Mutating a minibinder against a DUF5659 domain-containing protein

The target, a DUF5659 domain-containing protein from Pseudomonadota: MKQNICTSDIVLAATLKVQGFQLDRIEKQGNRGIFHFPDVPRSTIQDFDLGKCLVEPAEFNNAIKALTTATRRII

The starting binder, 79 residues long: SEEERKINAKFLSRIFRRVTDFEYDDDVSEEDIEEIEKKLDEIVEELRKGGDVKKLRKLIQKLIDLIDEIEERAKKKKQ

Predicted complex (target, then binder):
Amino acid sequence: MKQNICTSDIVLAATLKVQGFQLDRIEKQGNRGIFHFPDVPRSTIQDFDLGKCLVEPAEFNNAIKALTTATRRII
Amino acid sequence: SEEERKINAKFLSRIFRRVTDFEYDDDVSEEDIEEIEKKLDEIVEELRKGGDVKKLRKLIQKLIDLIDEIEERAKKKKQ
Repeated sequence: MKQNICTSDIVLAATLKVQGFQLDRIEKQGNRGIFHFPDVPRSTIQDFDLGKCLVEPAEFNNAIKALTTATRRII
Repeated sequence: SEEERKINAKFLSRIFRRVTDFEYDDDVSEEDIEEIEKKLDEIVEELRKGGDVKKLRKLIQKLIDLIDEIEERAKKKKQ
């Protein structure tokens, strides 16, 4: 079962990005980014919440930086 | 082998959420942010080297202590 994810949780967004899910777009609300990912399995979100997702640390750090930079560029 | 050094995202998420929450605060100086980023880079480097648990816990504690110190200074500015 897949769903479209709309989240302001940049940690979740970075995890999805590292796992190969496509970032569709970013909305800015104040200083916060709202990240949109289509077609994410529900099991992926549950795994994230339960701390079962594994990520390469440098890729994760780079994803965080990329998402914050992209959010700041939205005017 | 970067895939061989994957780690639990929940563990990373606790560190990054605290940093992310704090980086949006106008009371945190650019110098403080740079120190946090340096400590994060040290943690990432240790994880990429295979991650000695004792070294990693020490590095994480140093990051937490740094964030606590920065947060304490920010609270004093509001008084």

The binder's N-terminal loop runs along a target loop spanning Gly51 to Glu56. Its first helix lies against target Asp9, Ile10 and Val11, and both its first and second helices meet the target helix running from Pro57 past Lys65. Nothing here has been tested at the bench: all structures and binding effects are model predictions. Mutations always refer to the binder, and the starting design serves as the current lead until another outperforms it.

The first round combines Glu2Asn, Arg5His, Arg17Asn and Val53Glu. Arg17 forms a salt bridge with target Asp9 and rests on Val11, Arg5 grazes Val55 and Pro57, and the other two make no lasting contact. Set against the current lead, the variant is predicted to be an about equivalent binder and is not kept. Asn17 has no steady partner, while binder Thr20 picks up target Ile64. The salt bridge appears dispensable in this setting.

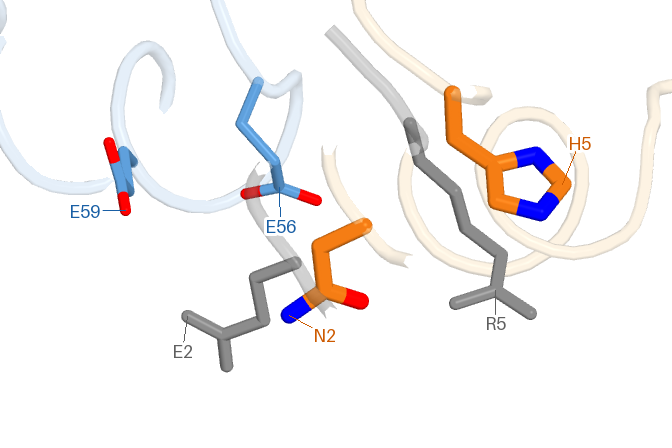
Arg5His and Glu2Asn with target Glu56 and Glu59, showing old side chains in gray, new ones in orange and target residues in blue. Throughout, dashed lines are the polar contacts of just the one model drawn; the discussion ignores those that don't recur across predictions.

Next, Phe16Leu replaces a ring in the first helix that lies against target Phe60, Asn61 and Ile64. Predicted binding is down, and the mutation is dropped. The variant cannot be placed reliably on the target. Leucine is still hydrophobic, but probably covers this patch less well than a broad, flat ring.

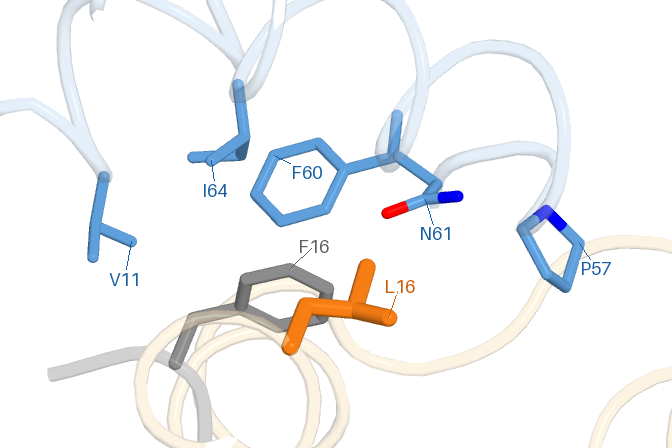
Phe16Leu with target Val11, Pro57, Phe60, Asn61 and Ile64.

The following round brings Lys6Ile, Ile7Phe, Asn8His and Val44Ile. Lys6 lies along target Leu54, Val55 and Glu56. Ile7 pairs backbone to backbone with Val55 and rests on Pro57, Asn8 hydrogen-bonds to the Gly51 backbone, and Val44 meets Pro57, Ala58 and Asn61. Computed binding is weaker, so the lead stands. No dependable pose emerges. Extra bulk on both residues facing Pro57 could crowd it, but the mutations cannot be judged separately.

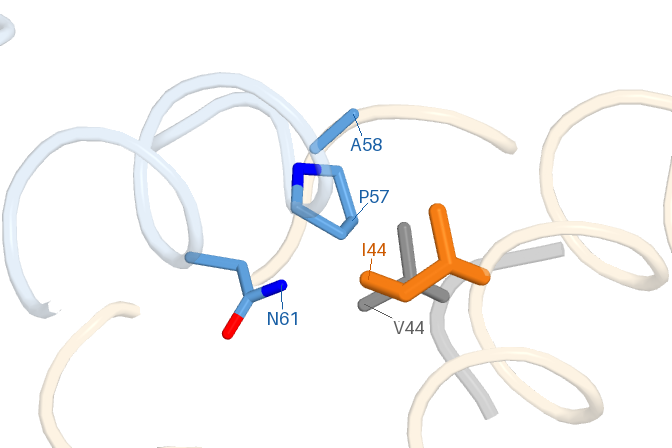
Val44Ile with target Pro57, Ala58 and Asn61.

Ala9Pro changes the last loop residue before the first helix, which shares a backbone hydrogen bond with target Cys53 and touches Cys53 and Val55. Once it is introduced, the modelled interaction strengthens, and this variant becomes the current lead. Proline has no amide hydrogen to donate, and the Cys53 bond disappears, but its ring nestles against target Thr15, Phe48, Val55 and Phe60. Binder Lys10 also gains a hydrogen bond to the Asp49 backbone, while Asn8 trades its bond to Gly51 for simple packing. Filling this largely hydrophobic hollow, and perhaps stiffening the start of the helix, seems to outweigh the lost bonds.

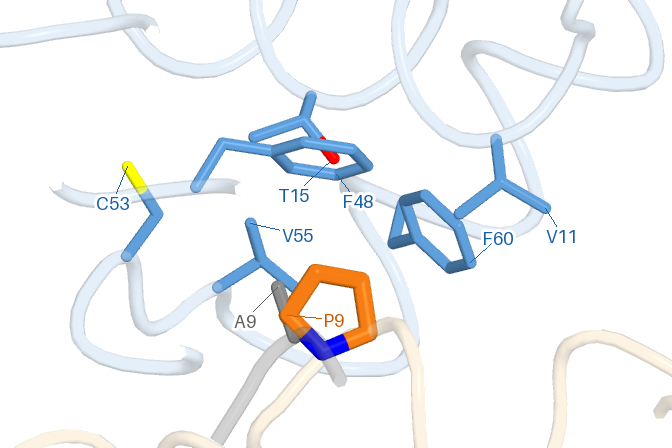
Ala9Pro with target Val11, Thr15, Phe48, Cys53, Val55 and Phe60.

In the second helix, Glu37Tyr replaces an acid lying against target Lys65. The resulting binder is expected to hold the target far less avidly and is set aside. Tyr37 still touches Lys65, but the end of the first helix rearranges: binder Tyr24 loses target Gly33 and Thr68 and bonds to Asn31, while Glu23 gains Thr68 and a salt bridge to Arg72. Removing a negative charge beside a lysine is a plausible cost, as is the added bulk.

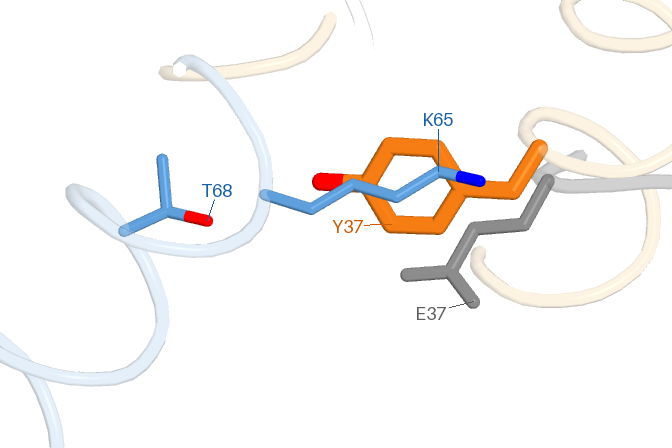
Glu37Tyr with target Lys65 and Thr68.

Arg5His, Lys6Leu, Ile7Ala and Glu23Ile come next. Arg5 skims target Val55 to Pro57, Lys6 rests on Leu54 and Val55, Ile7 holds Val55 and Pro57, and the Glu23 backbone bonds to Arg72. Owing to these mutations, the predicted complex weakens greatly, and none is kept. All four positions lose steady contact, and binder Lys10, Thr20 and Tyr24 each give up an interaction. The loop seems to have come away from the target, possibly because Ala7 offers so little side chain to anchor it.

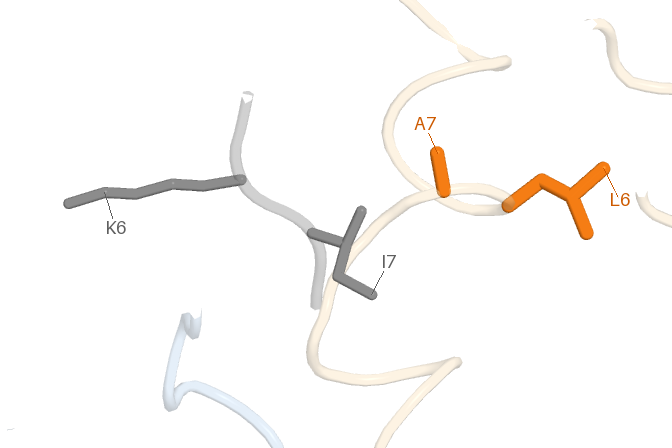
Lys6Leu and Ile7Ala, with the old binder laid onto the new pose and no target residue near enough to draw.

Another round pairs Glu4Pro with Ile7Ser. Glu4 touches target Glu56 and sits near the like-charged Glu59, while Ile7 again holds Val55 and Pro57. The variant is predicted to be a much weaker binder than the current lead and is discarded. Its position on the target is uncertain. A small, polar serine would be a poor partner for Pro57, although the new proline could also distort the loop.

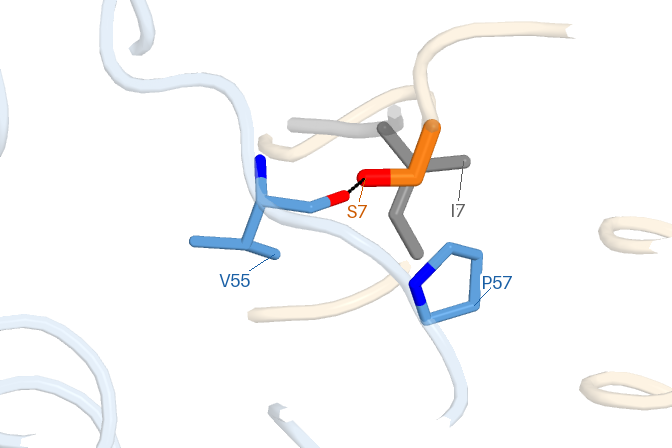
Ile7Ser with target Val55 and Pro57.

Lys10Tyr and Phe16Met both fall in the first helix. Lys10 leans on target Phe48 and bonds to the Asp49 backbone, and Phe16 covers Phe60, Asn61 and Ile64. Modelled binding is down, leaving the lead unchanged. Tyr10 touches Phe48 and Gly51 without the Asp49 bond, and Met16 reaches the same partners as the ring did. Either mutation may be responsible, though a flexible methionine fitting less snugly would agree with the Phe16Leu result.

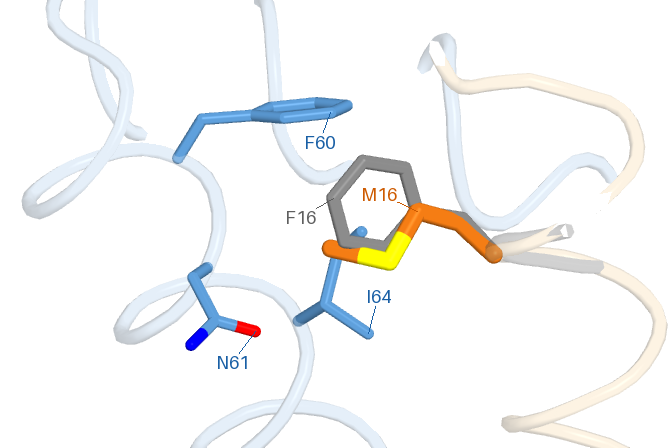
Phe16Met with target Phe60, Asn61 and Ile64.

Ile7Ala and Arg17Asn are then tried together, replacing the side chain on target Pro57 and the one on Asp9 and Val11. Computed binding is far weaker, and the pair is rejected. Ala7 keeps the backbone bond to Val55 but no longer reaches Pro57, and Asn17 only brushes Asp9, Ile10 and Val11. Binder Arg48 loses Pro57 as well. Since Arg17Asn was tolerated in the first round, the shortened side chain at position 7 is the likelier cause.

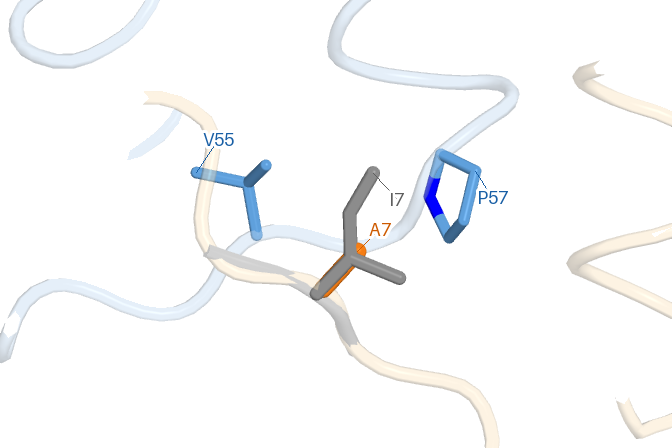
Ile7Ala with target Val55 and Pro57.

Asp21Phe and Leu47Phe put aromatic rings in place of an acid that pairs with target Arg32 and a leucine that rests on Pro57. Once they are introduced, the predicted interaction weakens sharply, so neither goes forward. The model finds no trustworthy arrangement for the complex. A lost salt bridge and crowding at Pro57 are both reasonable explanations.

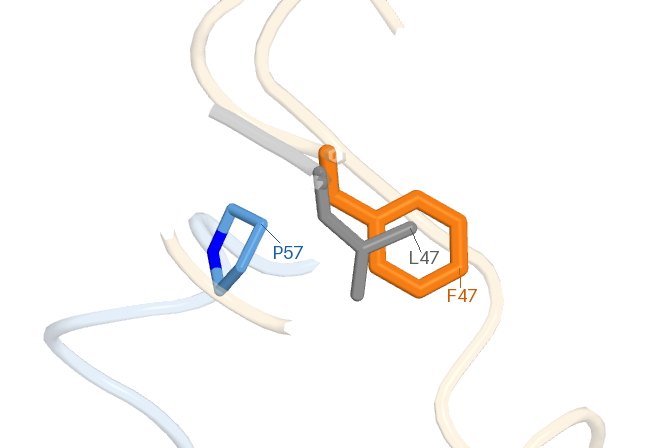
Leu47Phe with target Pro57.

The next set is Lys6Phe, Ile7Val, Ser13Lys and Asp26Glu. Lys6 and Ile7 line target Leu54, Val55 and Pro57, Ser13 touches Val11, and Asp26 grazes Asn31. With these mutations, the binder is expected to bind much less avidly, and the lead stays. Each new residue keeps its predecessor's partners, and Phe6 adds Glu56. Elsewhere, binder Arg17 loses Val11, and Glu23 and Tyr24 lose hydrogen bonds to Arg72 and Gly33. A long lysine at position 13 may nudge the first helix, but the contacts do not clearly explain so large a drop.

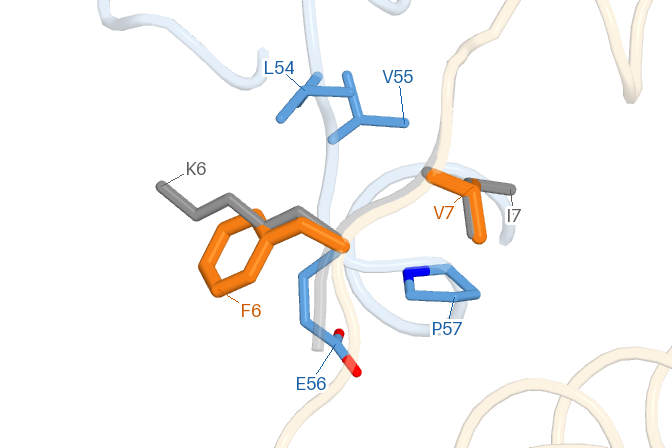
Lys6Phe and Ile7Val with target Leu54, Val55, Glu56 and Pro57.

Glu4Lys and Asp41Gln remove two acids. Glu4 sits against target Glu56 and near Glu59, while Asp41 hydrogen-bonds to Asn61 and forms a salt bridge with Lys65. Together they strengthen the predicted complex, and the variant becomes the current lead. Lys4 stays on Glu56, and Gln41 merely brushes Asn61, but binder Glu37 takes over the salt bridge to Lys65 and the Tyr24 backbone bonds to Arg72. Relief of charge repulsion at position 4 is an appealing explanation, although neither mutation is tested alone.

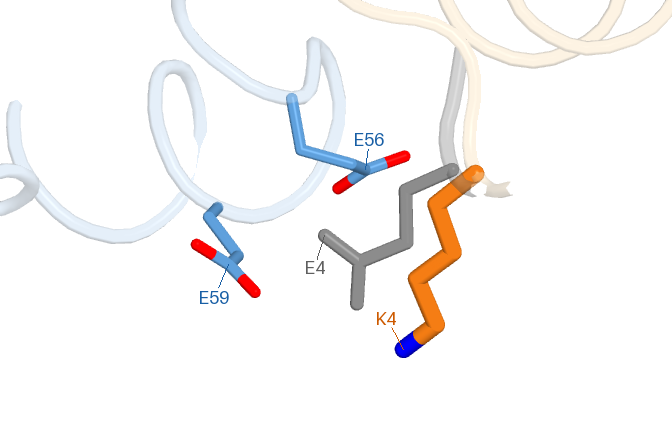
Glu4Lys with target Glu56 and Glu59.

Arg48Gly strips away a second-helix side chain that forms a salt bridge with target Glu56 and leans on Pro57. The variant is a roughly equivalent binder by prediction and is not adopted. Gly48 hardly reaches Pro57, while binder Leu40 settles onto Asn61. The salt bridge probably contributes little, as is common for charge pairs exposed to water.

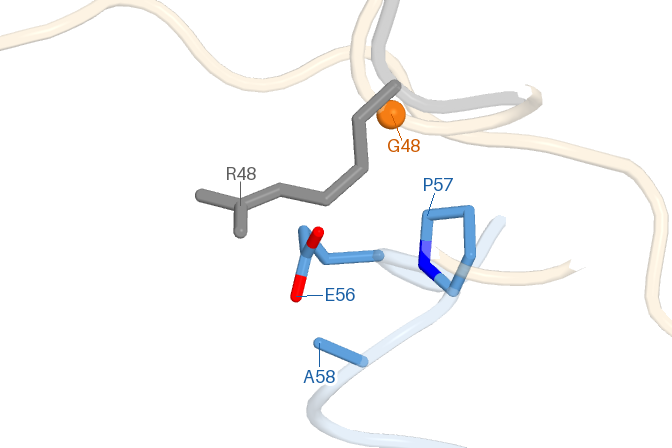
Arg48Gly with target Glu56, Pro57 and Ala58.

Lys6Leu, Ile7Val, Tyr24Asn and Leu66Ala follow. The loop residues hold target Leu54 through Pro57, and Leu66, in the third helix, has no steady target contact. Tyr24 spreads over Asn31, Arg32, Thr68 and Thr71 and hydrogen-bonds to Gly33 and Arg72. Predicted binding is down, and the set is dropped. Leu6 and Val7 preserve the loop contacts and Lys4 gains a salt bridge to Glu59, but Asn24 only skims Asn31 and Arg72. Binder Asp21 and Asp26 lose salt bridges to Arg32 and Arg72. Losing the tyrosine probably loosens this end of the interface, though Ala66 might also weaken the binder's fold.

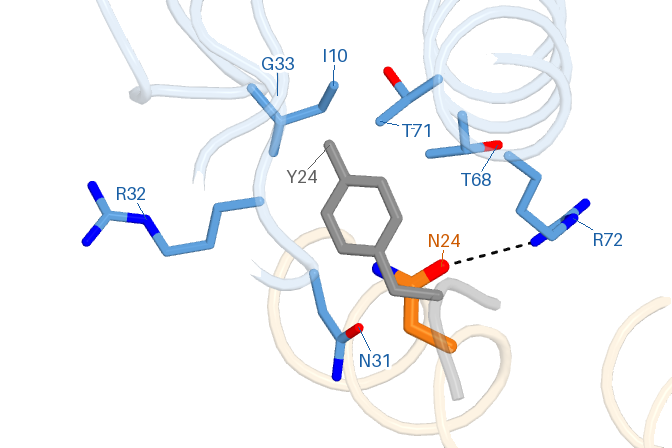
Tyr24Asn with target Ile10, Asn31, Arg32, Gly33, Thr68, Thr71 and Arg72.

Another round combines Ile7Val, Arg17Asn, Glu35Leu and Leu40Lys. Ile7 holds target Val55 and Pro57, Arg17 engages Asp9 and Val11, Glu35 has no lasting partner, and Leu40 just reaches Asn61. Computed binding is tighter, making this the current lead. Val7 retains the isoleucine's contacts, and Leu35 stays clear of the target. Asn17 now hydrogen-bonds to Asp9 and the Ile10 backbone, and both Lys40 and Glu37 bond to Asn61. These polar contacts plausibly explain the gain. Asn17 made no such bonds in earlier rounds, so its value seems to depend on its surroundings.

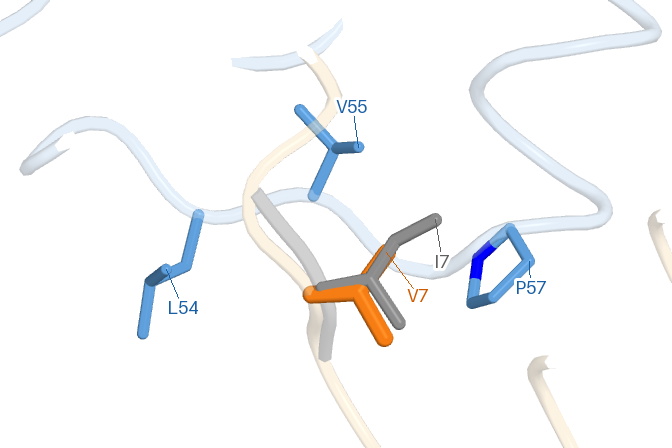
Ile7Val with target Leu54, Val55 and Pro57.

Tyr24Leu and Val44Ala shrink two side chains, the first lying on target Asn31, Arg32, Thr68 and Thr71, the second on Pro57, Ala58 and Asn61. Once they are introduced, the modelled interaction weakens greatly, and both are rejected. Leu24 touches Asn31, Thr71 and Arg72 but misses Arg32 and Thr68, and Ala44 loses Ala58. Thinner packing at either site could account for the result.

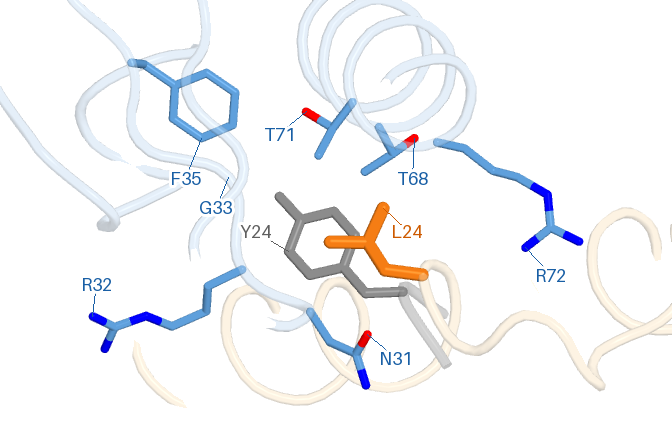
Tyr24Leu with target Asn31, Arg32, Gly33, Phe35, Thr68, Thr71 and Arg72.

The best design overall carries Glu4Lys, Ile7Val, Ala9Pro, Arg17Asn, Glu35Leu, Leu40Lys and Asp41Gln. It is predicted to bind far better than the starting design, with a confidently modelled interface.

Its sequence: SEEKRKVNPKFLSRIFNRVTDFEYDDDVSEEDIELIEKKKQEIVEELRKGGDVKKLRKLIQKLIDLIDEIEERAKKKKQ

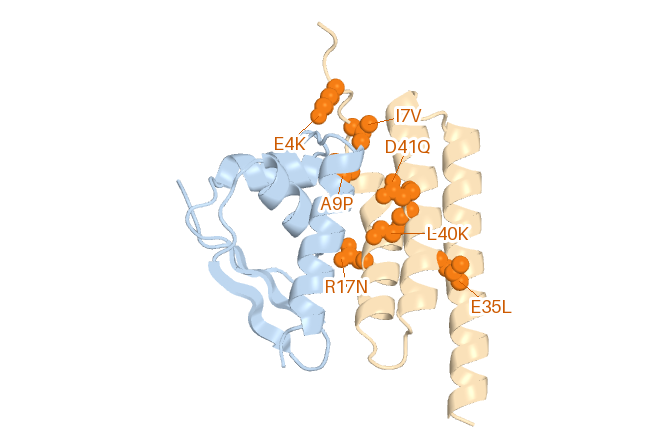
The whole final complex, with the target in pale blue, the binder in pale orange and side chains that differ from the start as orange spheres.

The predictions favor a closely fitted hydrophobic center. Binder position 9 benefits from proline against target Val55 and Phe60, and position 16 prefers phenylalanine over Phe60 and Ile64. Position 7 appears to need valine or isoleucine, pairing its backbone with Val55 while reaching Pro57, which binder Val44 and Leu47 also cover. Tyrosine at position 24 best spans the patch formed by target Asn31, Arg32, Thr68 and Thr71.

Around that center, the predictions favor an acid at binder position 37 facing target Lys65. With less direct support, they also favor an acid at 21 facing Arg32, lysine at 4 near Glu56 and Glu59, and hydrogen-bonding side chains at 17 and 40 for Asp9 and Asn61. Arg48 appears optional. The clearest things to avoid are leucine at 16 and tyrosine at 37. Tiny residues at 7, smaller ones at 24 and new aromatic bulk beside target Pro57 also look unfavorable, though each was tried only alongside other mutations.